# Designing a helical minibinder for a TIGR00295 family protein

Let's begin with the chemistry. The site we want to cover is mostly greasy: leucines, isoleucines and valines on neighbouring helices, with a tyrosine among them. But it isn't uniformly greasy. Acidic and basic side chains sit around and between those hydrophobic ones, along with some exposed loop backbone. A binder therefore has to bury oil against oil, and wherever it meets a charge, it needs a sensible answer.

The target is a TIGR00295 family protein from the TACK group of archaea, and the chain we work with may be just one domain of it.

Target sequence: MKEYIRILREEGCDDSLIEHSIAVLGLSVYIASRAILNGHDIDLDLIVAGALLHDIGRSKTHSVKHGYVGAQIIRERGLGEKIALIAERHVGAGLSANEAKMLGLPVKDYIPQTLEEKIVCYADKLVFRKRIVTIKDVIEYFKRELGENHPAVNRFIELDIEIRKLIGGKAII

The binder is a 72-residue helical minibinder. Its second and third helices face the target.

Starting binder sequence: VFFDFDDDDSGSLKSLLSIFEKLLSKNKSKKSFKKLLKIVVQMADNLENWSDEEKIEFFKYLALFFEKFMEQ

The two are predicted to dock like this:
């Protein structure tokens, strides 16, 4: 944890970003703990690194591109592809290849695939403006910001179903 | 070492600190790690009655505690 916080500071990340990332880590460890107790194999070291570094790209941009930019920073620092993919795939409920094309990103899917990627992406949406918000709040936020029928709304609903199945219940009570 | 969450919602973070302190004084076995995970889950069963501020502080504390436990 100290090493990853030092890296965030070296890239110019402020205290607000670091505090957000620590809260996302705590919620991610909680979800991962329930998944492990429910018989699933979760790499907790990867959860720590991925949760702390997921927003590192906000040092360079505040746009939806911060996942892609953050992944490049992580790769350049030699921290490994698994950590880079957590950052790359965390924006929204992921970005489809079509959405990436419209945003001027390299045309591919940026959708969480591994359990660790899904846990960090999911936890990040529930930590909003120094609050723990509900699934309903996240869905309403996505509909308001992206449109009622935007594909990211259904992607997040599907992610919530997957996480609930993984842990045998609600992530937040 | 047992947890007491039953009666003091305003003191839940204080109870958490006491529990974490006791766990840090124990050995670093796989059995202790599974006990840690069960404790984390049990504490979260009480979160529904906590304010949004208390919830966020709980998860920040959990992150810091988890890191200290893994360093041992």
């Amino acid at each position: 944890m100290k090493e990853y916080i030092r890296i965030l500071r070296e890239e110019g990340c402020d205290d607000s970003l670091i505090e957000h990332s620590i809260a996302v880590l705590g919620l991610s460890v909680y979800i991962a703990s329930r998944a492990i107790l429910n018989g699933h194999d979760i790499d907790l070291d990867l959860i720590v690194a991925g949760a702390l570094l997921h927003d590192i790209g906000r040092s360079k941009t505040h746009s939806v591109k911060h996942g892609y930019v953050g992944a490049q920073i992580i790769r350049e620092r030699g921290l490994g592809e698994k950590i880079a993919l957590i950052a790359e795939r965390h924006v929204g409920a992921g970005l489809s290849a079509n959405e990436a094309k419209m945003l001027g990103l390299p045309v591919k899917d940026y959708i969480p695939q591994t359990l660790e990627e899904k846990i960090v992406c999911y936890a990040d949406k529930l930590v909003f403006r120094k609050r723990i918000v509900t699934i309903k709040d996240v869905i309403e936020y996505f509909k308001r910001e992206l449109g009622e029928n935007h594909p990211a709304v259904n992607r997040f609903i599907e992610l919530d179903i997957e996480i609930r199945k993984l842990i045998g219940g609600k992530a937040i009570i | 070492v047992f947890f007491d969450f039953d009666d003091d919602d305003s003191g839940s973070l204080k109870s958490l600190l006491s529990i974490f302190e006791k766990l840090l004084s124990k050995n670093k076995s796989k059995k202790s790690f599974k006990k840690l995970l069960k404790i984390v889950v049990q504490m979260a069963d009480n979160l529904e009655n906590w304010s949004d501020e208390e919830k966020i502080e709980f998860f920040k504390y959990l992150a810091l505690f988890f890191e200290k436990f893994m360093e041992q």

One caution before we start: every structure and every binding effect described here is computed, and however plausible it looks, none has been measured. In each trial, one or more swaps are made on the reference, meaning the best design so far by prediction. A swap stays only if the prediction improves.

Trial 1. We start on helix 3 of the binder, with K to A at position 60. Applied to this binder, the swap is predicted to be strongly detrimental to binding the target, so the reference stays as it is. The binder's K60 forms a salt bridge with the target's E19 and lies against the target's I22 and A23. With alanine, the model finds no dependable placement for the binder. A likely reason is that alanine has no charge to offer E19.

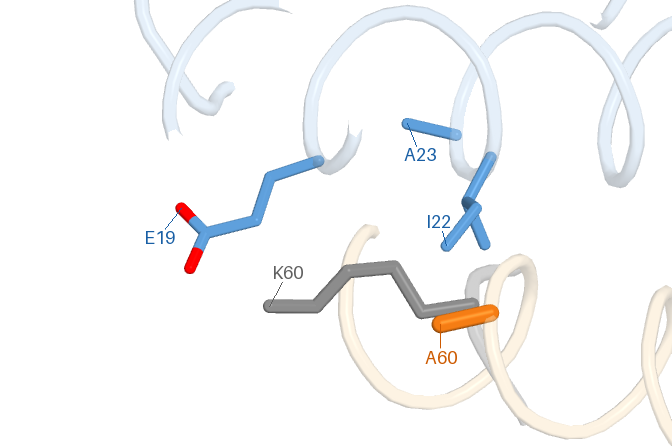
Close-up of K to A at position 60, old side chain gray, new one orange, and target residues E19, I22 and A23 blue. Throughout, dashed lines are the polar contacts of just the one model drawn; the discussion ignores those that don't recur across predictions.

Trial 2. Further along the same helix, we make E to M at position 67. Once it is in the sequence, predicted affinity is higher, and the swap is carried forward. The binder's E67 touches only the target's M1, with its side chain hydrogen-bonded to that residue's backbone. M67 gives up the hydrogen bond but reaches the target's M1, I5 and L25. Presumably a nonpolar side chain suits these hydrophobic neighbours better than a charged one.

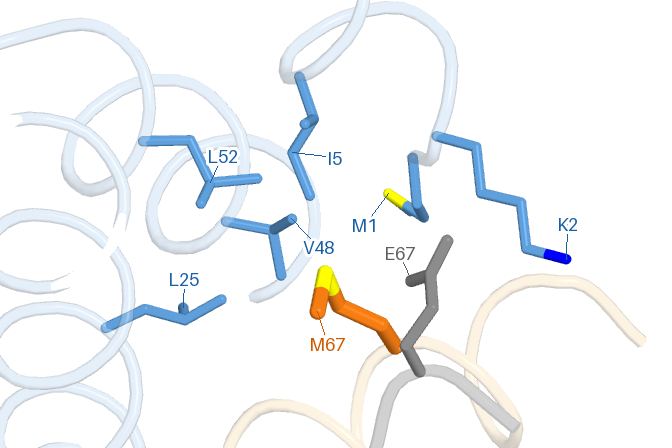
Close-up of E to M at position 67, with target residues M1, K2, I5, L25, V48 and L52.

Trial 3. Three swaps on helix 3 go in together: D to I at position 52, F to Y at position 66, and M to K at position 70. When they are applied, contact with the target should weaken severely, and the reference is kept. I52 still touches the target's R131 and I132. Y66 loses the target's V29 but hydrogen-bonds to D45, while K70 trades the target's M1 and L44 for a salt bridge with that same D45. The new polar contacts evidently don't rescue the design, and the trial can't say which swap does the harm.

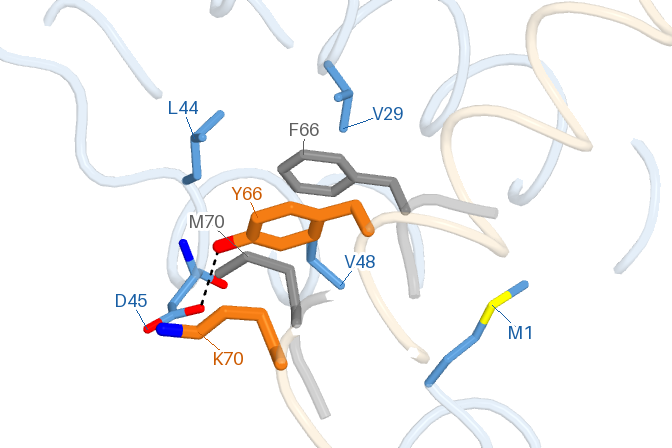
Close-up of F to Y at position 66 and M to K at position 70, with target residues M1, V29, L44, D45 and V48.

Trial 4. Over to helix 2, for L to R at position 37. The mutant should bind the target less avidly than the reference, by prediction, so it is set aside. The binder's L37 nestles among the target's S33, I36 and L37; R37 keeps only the target's L37. My inference is simple: a charged side chain is a poor replacement for a greasy one among hydrophobic neighbours.

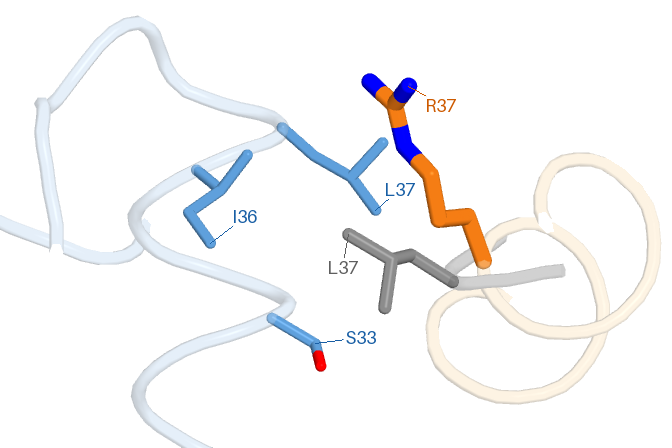
Close-up of L to R at position 37, with target residues S33, I36 and L37.

Trial 5. Back on helix 3, we try I to D at position 56. Bottom line on this swap: predicted binding is about the same, and the reference doesn't change. The binder's I56 covers the target's A23, V127, K130, R131 and I132. D56 keeps R131 and adds a side-chain hydrogen bond to the backbone of I132, but the rest of that packing goes. Perhaps the hydrogen bond and the acid's attraction to R131 make up for the lost hydrophobic contact.

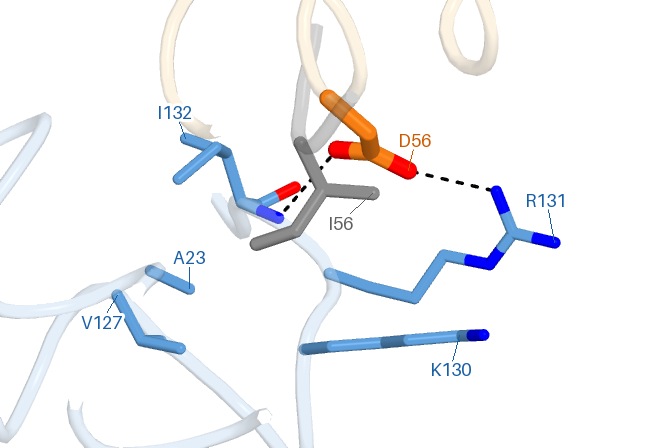
Close-up of I to D at position 56, with target residues A23, V127, K130, R131 and I132.

Trial 6. Now a small change on helix 2: V to I at position 40. Applied to this binder, it is predicted to be beneficial for binding the target, and it joins the reference. The binder's V40 has no lasting contact with the target. I40 makes light contact with the target's V29, Y30 and S33. The extra carbon probably lets the side chain reach a surface that valine misses.

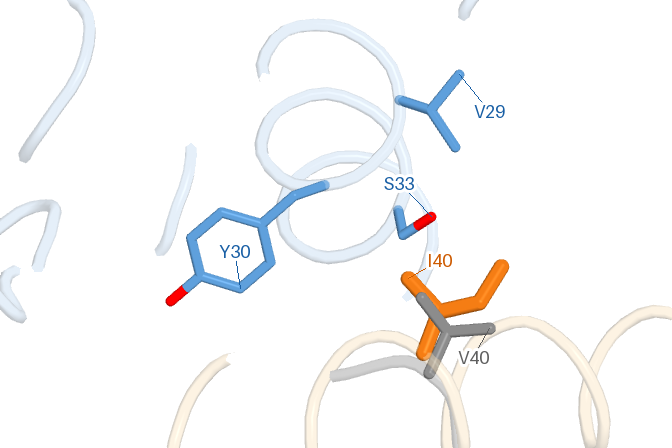
Close-up of V to I at position 40, with target residues V29, Y30 and S33.

Trial 7. Three helix 3 swaps come together: K to I at position 55, I to D at position 56, and K to A at position 60. Once they are in the sequence, predicted affinity is lower, so none is kept. I55 still packs against the target's I132. D56 gains a salt bridge with the target's R131 but gives up most of its hydrophobic contacts. A60 loses the salt bridge with the target's E19 and only grazes I22. That lost charge pair is a plausible culprit, since K to A at position 60 does badly alone, but this trial doesn't isolate it.

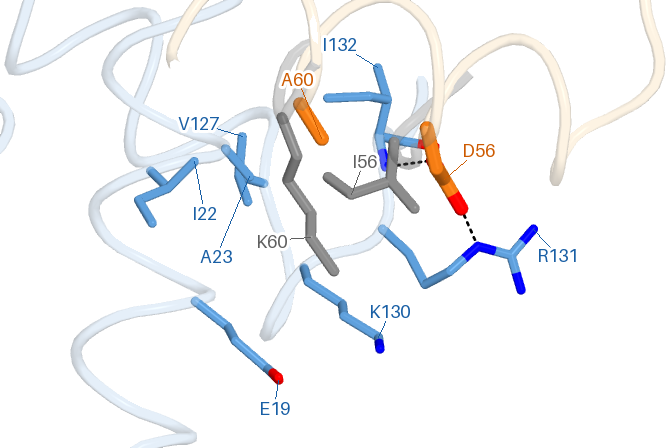
Close-up of I to D at position 56 and K to A at position 60, with target residues E19, I22, A23, V127, K130, R131 and I132.

Trial 8. One swap, A to Q at position 63. When it is applied, contact with the target should weaken drastically, and the reference stands. The binder's A63 sits against the target's I22 and L25. For Q63, the model offers no pose we can trust, so there are no new contacts to read. The likely trouble is size and polarity: glutamine is much bulkier than alanine, and its amide has to face hydrophobic side chains.

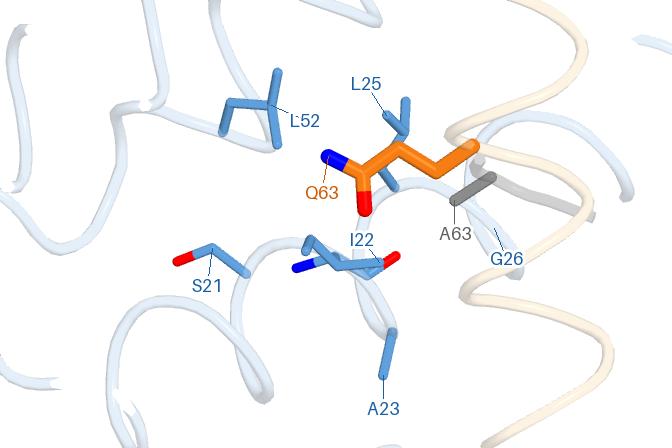
A to Q at position 63, laid onto the earlier design's pose, with target residues S21, I22, A23, L25, G26 and L52.

Trial 9. Three swaps again: D to W at position 52, I to L at position 56, and F to Q at position 59. The triple mutant should bind the target far less avidly than the reference, the model says, and it is dropped. W52 reaches the target's T134 but loses the salt bridge with R131. L56 no longer touches the target's A23 or V127. Q59 loses the target's Y30 and I173, though its side chain hydrogen-bonds to the backbone of L27. Each swap costs some contact, and the blame can't be divided.

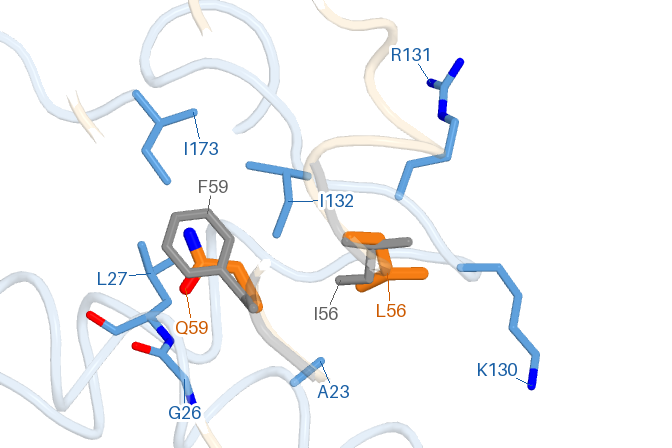
Close-up of F to Q at position 59 and I to L at position 56, with target residues A23, G26, L27, K130, R131, I132 and I173.

Trial 10. On helix 2, we make V to H at position 41. Bottom line: poorer predicted binding, with the reference unchanged. The binder's V41 touches the target's Y30, S33 and R34, whereas H41 touches only the target's L37. Elsewhere, the binder's I40 and L62 pick up Y30, but M67, M70 and E71 each lose a contact. Histidine's more polar ring seems a weaker partner here than compact, greasy valine.

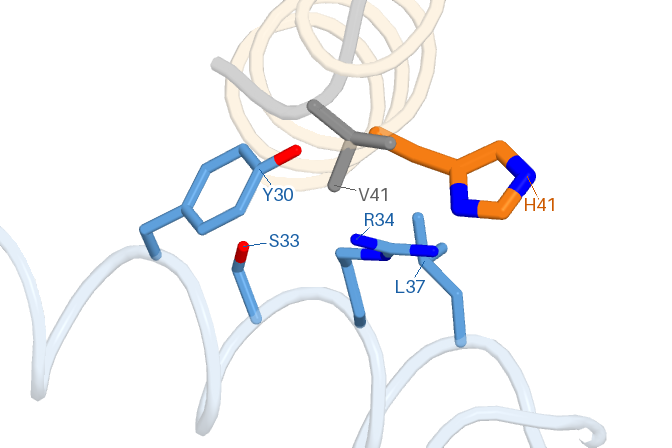
Close-up of V to H at position 41, with target residues Y30, S33, R34 and L37.

Trial 11. Three swaps across two helices: L to Q at position 37, I to Q at position 40, and E to S at position 71. Applied to this binder, the set is predicted to be severely detrimental to binding the target, so we go back to the reference. Q37 keeps the target's S33 and I36 but loses L37. Q40 exchanges its light contacts for a hydrogen bond to the target's S33, and S71 merely brushes M1. Putting two amides where there were greasy side chains probably hurts, though the swaps aren't separated.

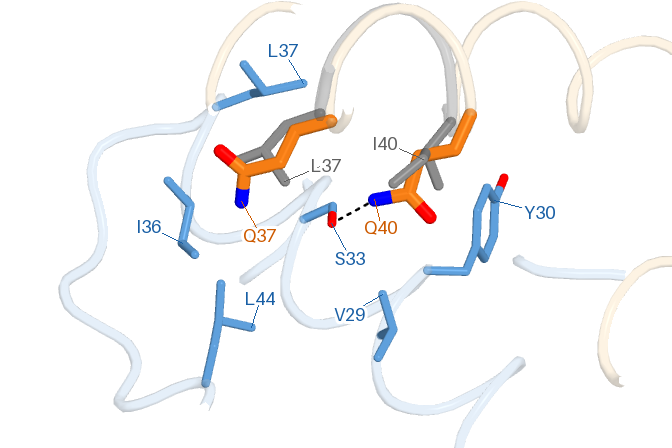
Close-up of L to Q at position 37 and I to Q at position 40, with target residues V29, Y30, S33, I36, L37 and L44.

Trial 12. The next three are K to R at position 38, D to Q at position 45, and L to I at position 64. Once they are in the sequence, predicted affinity is essentially unchanged, and the reference stays. R38 holds on to the target's L37, as a similar charged side chain might. Q45 loses a hydrogen bond to the target's Y30 and a salt bridge with K170, and I64 loses I22. On contacts alone we'd expect a penalty, and the model doesn't show why there is none.

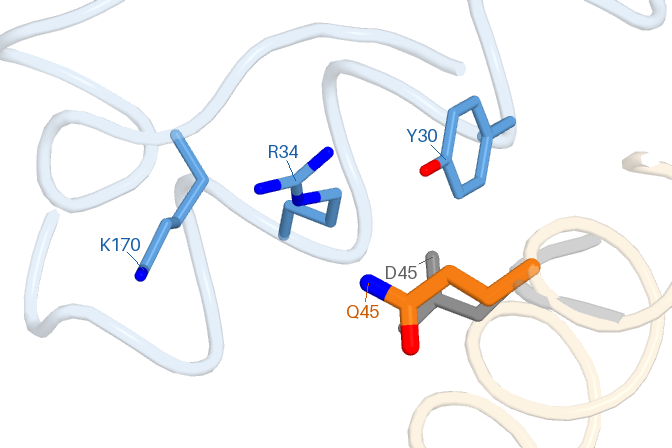
Close-up of D to Q at position 45, with target residues Y30, R34 and K170.

Trial 13. Helix 2 takes three swaps: L to F at position 37, I to H at position 40, and A to M at position 44. When they are applied, contact with the target should weaken drastically, and the reference is retained. The binder's L37 and A44 normally pack against the target, with I40 in lighter contact. After the swaps, the binder has no reliable modelled position. Added bulk at 37 and 44 may be crowding the helix, but nothing here separates the three.

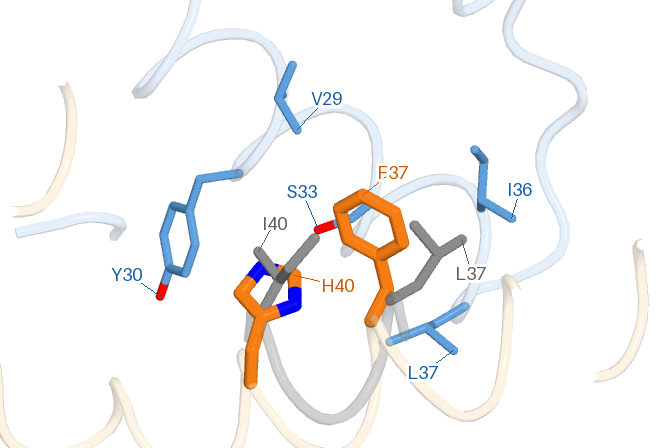
Close-up of L to F at position 37 and I to H at position 40, with target residues V29, Y30, S33, I36 and L37.

Trial 14. A single aromatic exchange, F to W at position 66. The mutant should bind the target about as well as the reference does, by prediction, so nothing is carried forward. The binder's F66 packs against the target's V29, L44 and V48; W66 keeps the first two and loses V48. The binder's M67 and E71 also drop a contact each. Tryptophan is still a large aromatic, which may be why the position tolerates it.

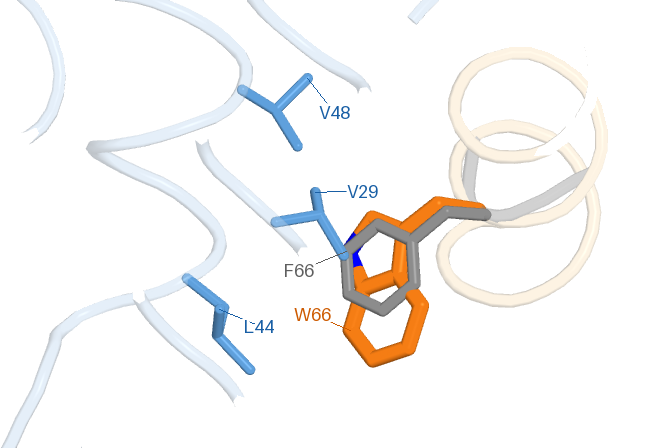
Close-up of F to W at position 66, with target residues V29, L44 and V48.

Trial 15. Now F to Q at position 59, by itself. Bottom line: much poorer predicted binding, and the reference holds. The binder's F59 lies against the target's G26, L27, Y30, I132 and I173. With glutamine, no dependable pose emerges. An amide probably can't replace an aromatic ring in such hydrophobic surroundings. This also sheds light on trial 9, where the same swap is one of three: alone, it is enough to produce a large predicted loss.

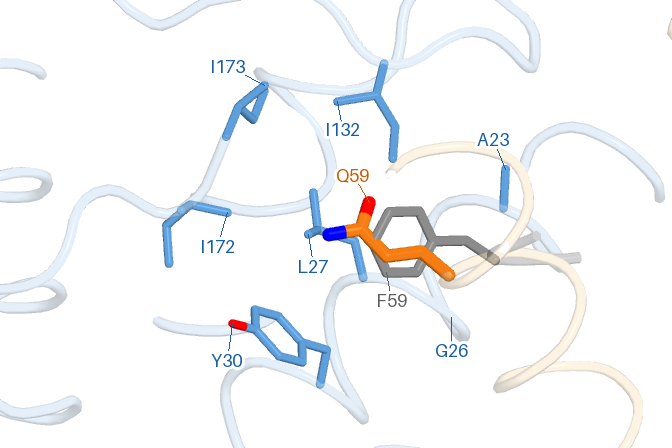
Close-up of F to Q at position 59, with target residues A23, G26, L27, Y30, I132, I172 and I173.

Trial 16. Three more together: K to Y at position 38, L to I at position 62, and L to M at position 64. Applied to this binder, they are predicted to be roughly neutral for binding the target, and the reference is untouched. Y38 only skims the target's L37. I62 lightly touches the target's G26 and V29, and M64 keeps I22. The swaps at 62 and 64 replace one greasy side chain with another, which fits the small net effect.

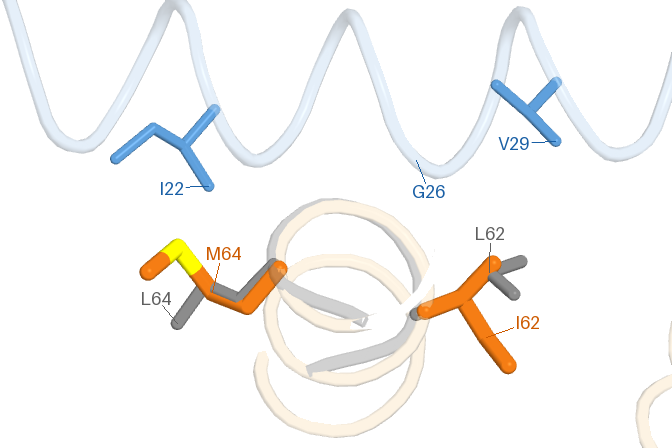
Close-up of L to I at position 62 and L to M at position 64, with target residues I22, G26 and V29.

Trial 17. The set is A to G at position 44, I to D at position 56, and L to K at position 64. Once it is in the sequence, predicted affinity is lower, so the reference remains. G44 only grazes the target's Y30. D56 forms a salt bridge with the target's R131 but loses most of its packing, while K64 still touches I22. Meanwhile, the binder's K60 loses its salt bridge with the target's E19. That loss may contribute, though no single swap can be blamed.

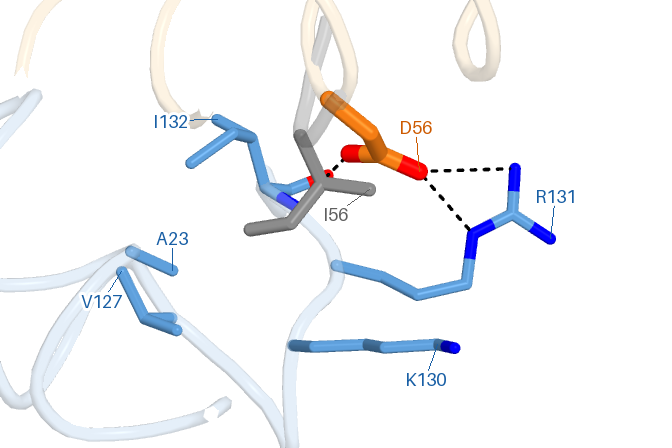
Close-up of I to D at position 56, with target residues A23, V127, K130, R131 and I132.

Trial 18. Here we combine A to G at position 44, F to Y at position 59, and A to G at position 63. When they are applied, contact with the target should strengthen, and all three enter the reference. Y59 keeps the target's G26, L27, Y30 and I132, losing only I173. G44 and G63 touch the target more lightly than the alanines did. Elsewhere, the binder's D45 gains a salt bridge with the target's R34. Tyrosine keeps the aromatic ring, which fits the retained packing, but the gain belongs to the trio.

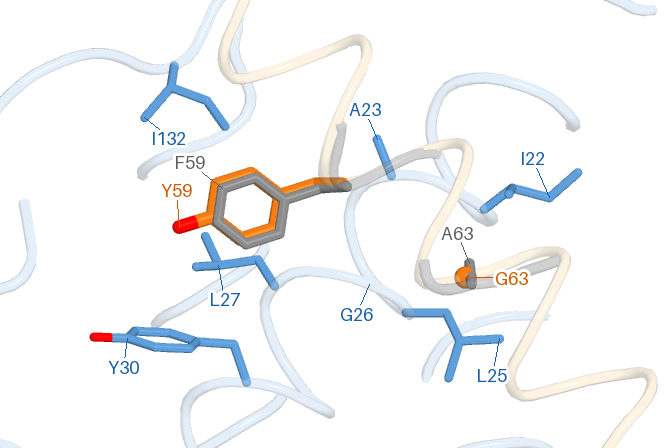
Close-up of F to Y at position 59 and A to G at position 63, with target residues I22, A23, L25, G26, L27, Y30 and I132.

That brings us to the overall best design. It carries V to I at 40, A to G at 44, F to Y at 59, A to G at 63 and E to M at 67, and is predicted to bind far better than the starting binder.

Final binder sequence: VFFDFDDDDSGSLKSLLSIFEKLLSKNKSKKSFKKLLKIIVQMGDNLENWSDEEKIEFYKYLGLFFMKFMEQ

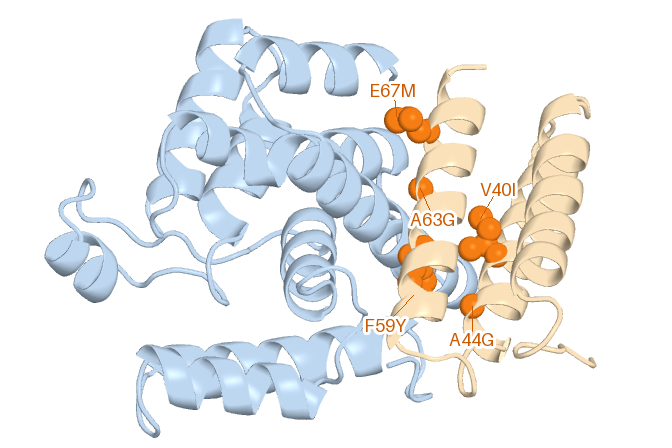
The whole final complex, target pale blue and binder pale orange, with side chains that differ from the start as orange spheres.

So what does this target want from a binder, as far as the predictions go? Above all, they favor a greasy face on helices 2 and 3. Position 59 wants an aromatic ring: glutamine alone is very costly, while tyrosine is accepted within a winning trio. Position 66 also suits an aromatic, with phenylalanine and tryptophan about equal; tyrosine there appears only in a losing group. Position 67 favors methionine over glutamate, near the target's M1 and I5.

On helix 2, leucine is the best choice seen at 37. Arginine is worse there, and glutamine and phenylalanine appear only in losing groups. Isoleucine beats valine at 40, and valine beats histidine at 41.

Charge pays where it has a partner. Keep lysine at 60, opposite the target's E19. Aspartate at 52 pairs with the target's R131, and both replacements tried there sit in losing groups, so keeping it is prudent rather than proven. At 56, isoleucine is the safe choice: aspartate is neutral alone but appears in two losing combinations.

Keep position 63 small, since glutamine is very costly while glycine is accepted in the winning trio. Position 44 is less clear, because glycine turns up in both a losing and a winning set. Positions 38, 62 and 64 look more forgiving of similar side chains, though they are only tested in groups. What to avoid, then, is polar side chains in the greasy center, extra bulk where the helices sit close, and giving up the lysine that answers E19.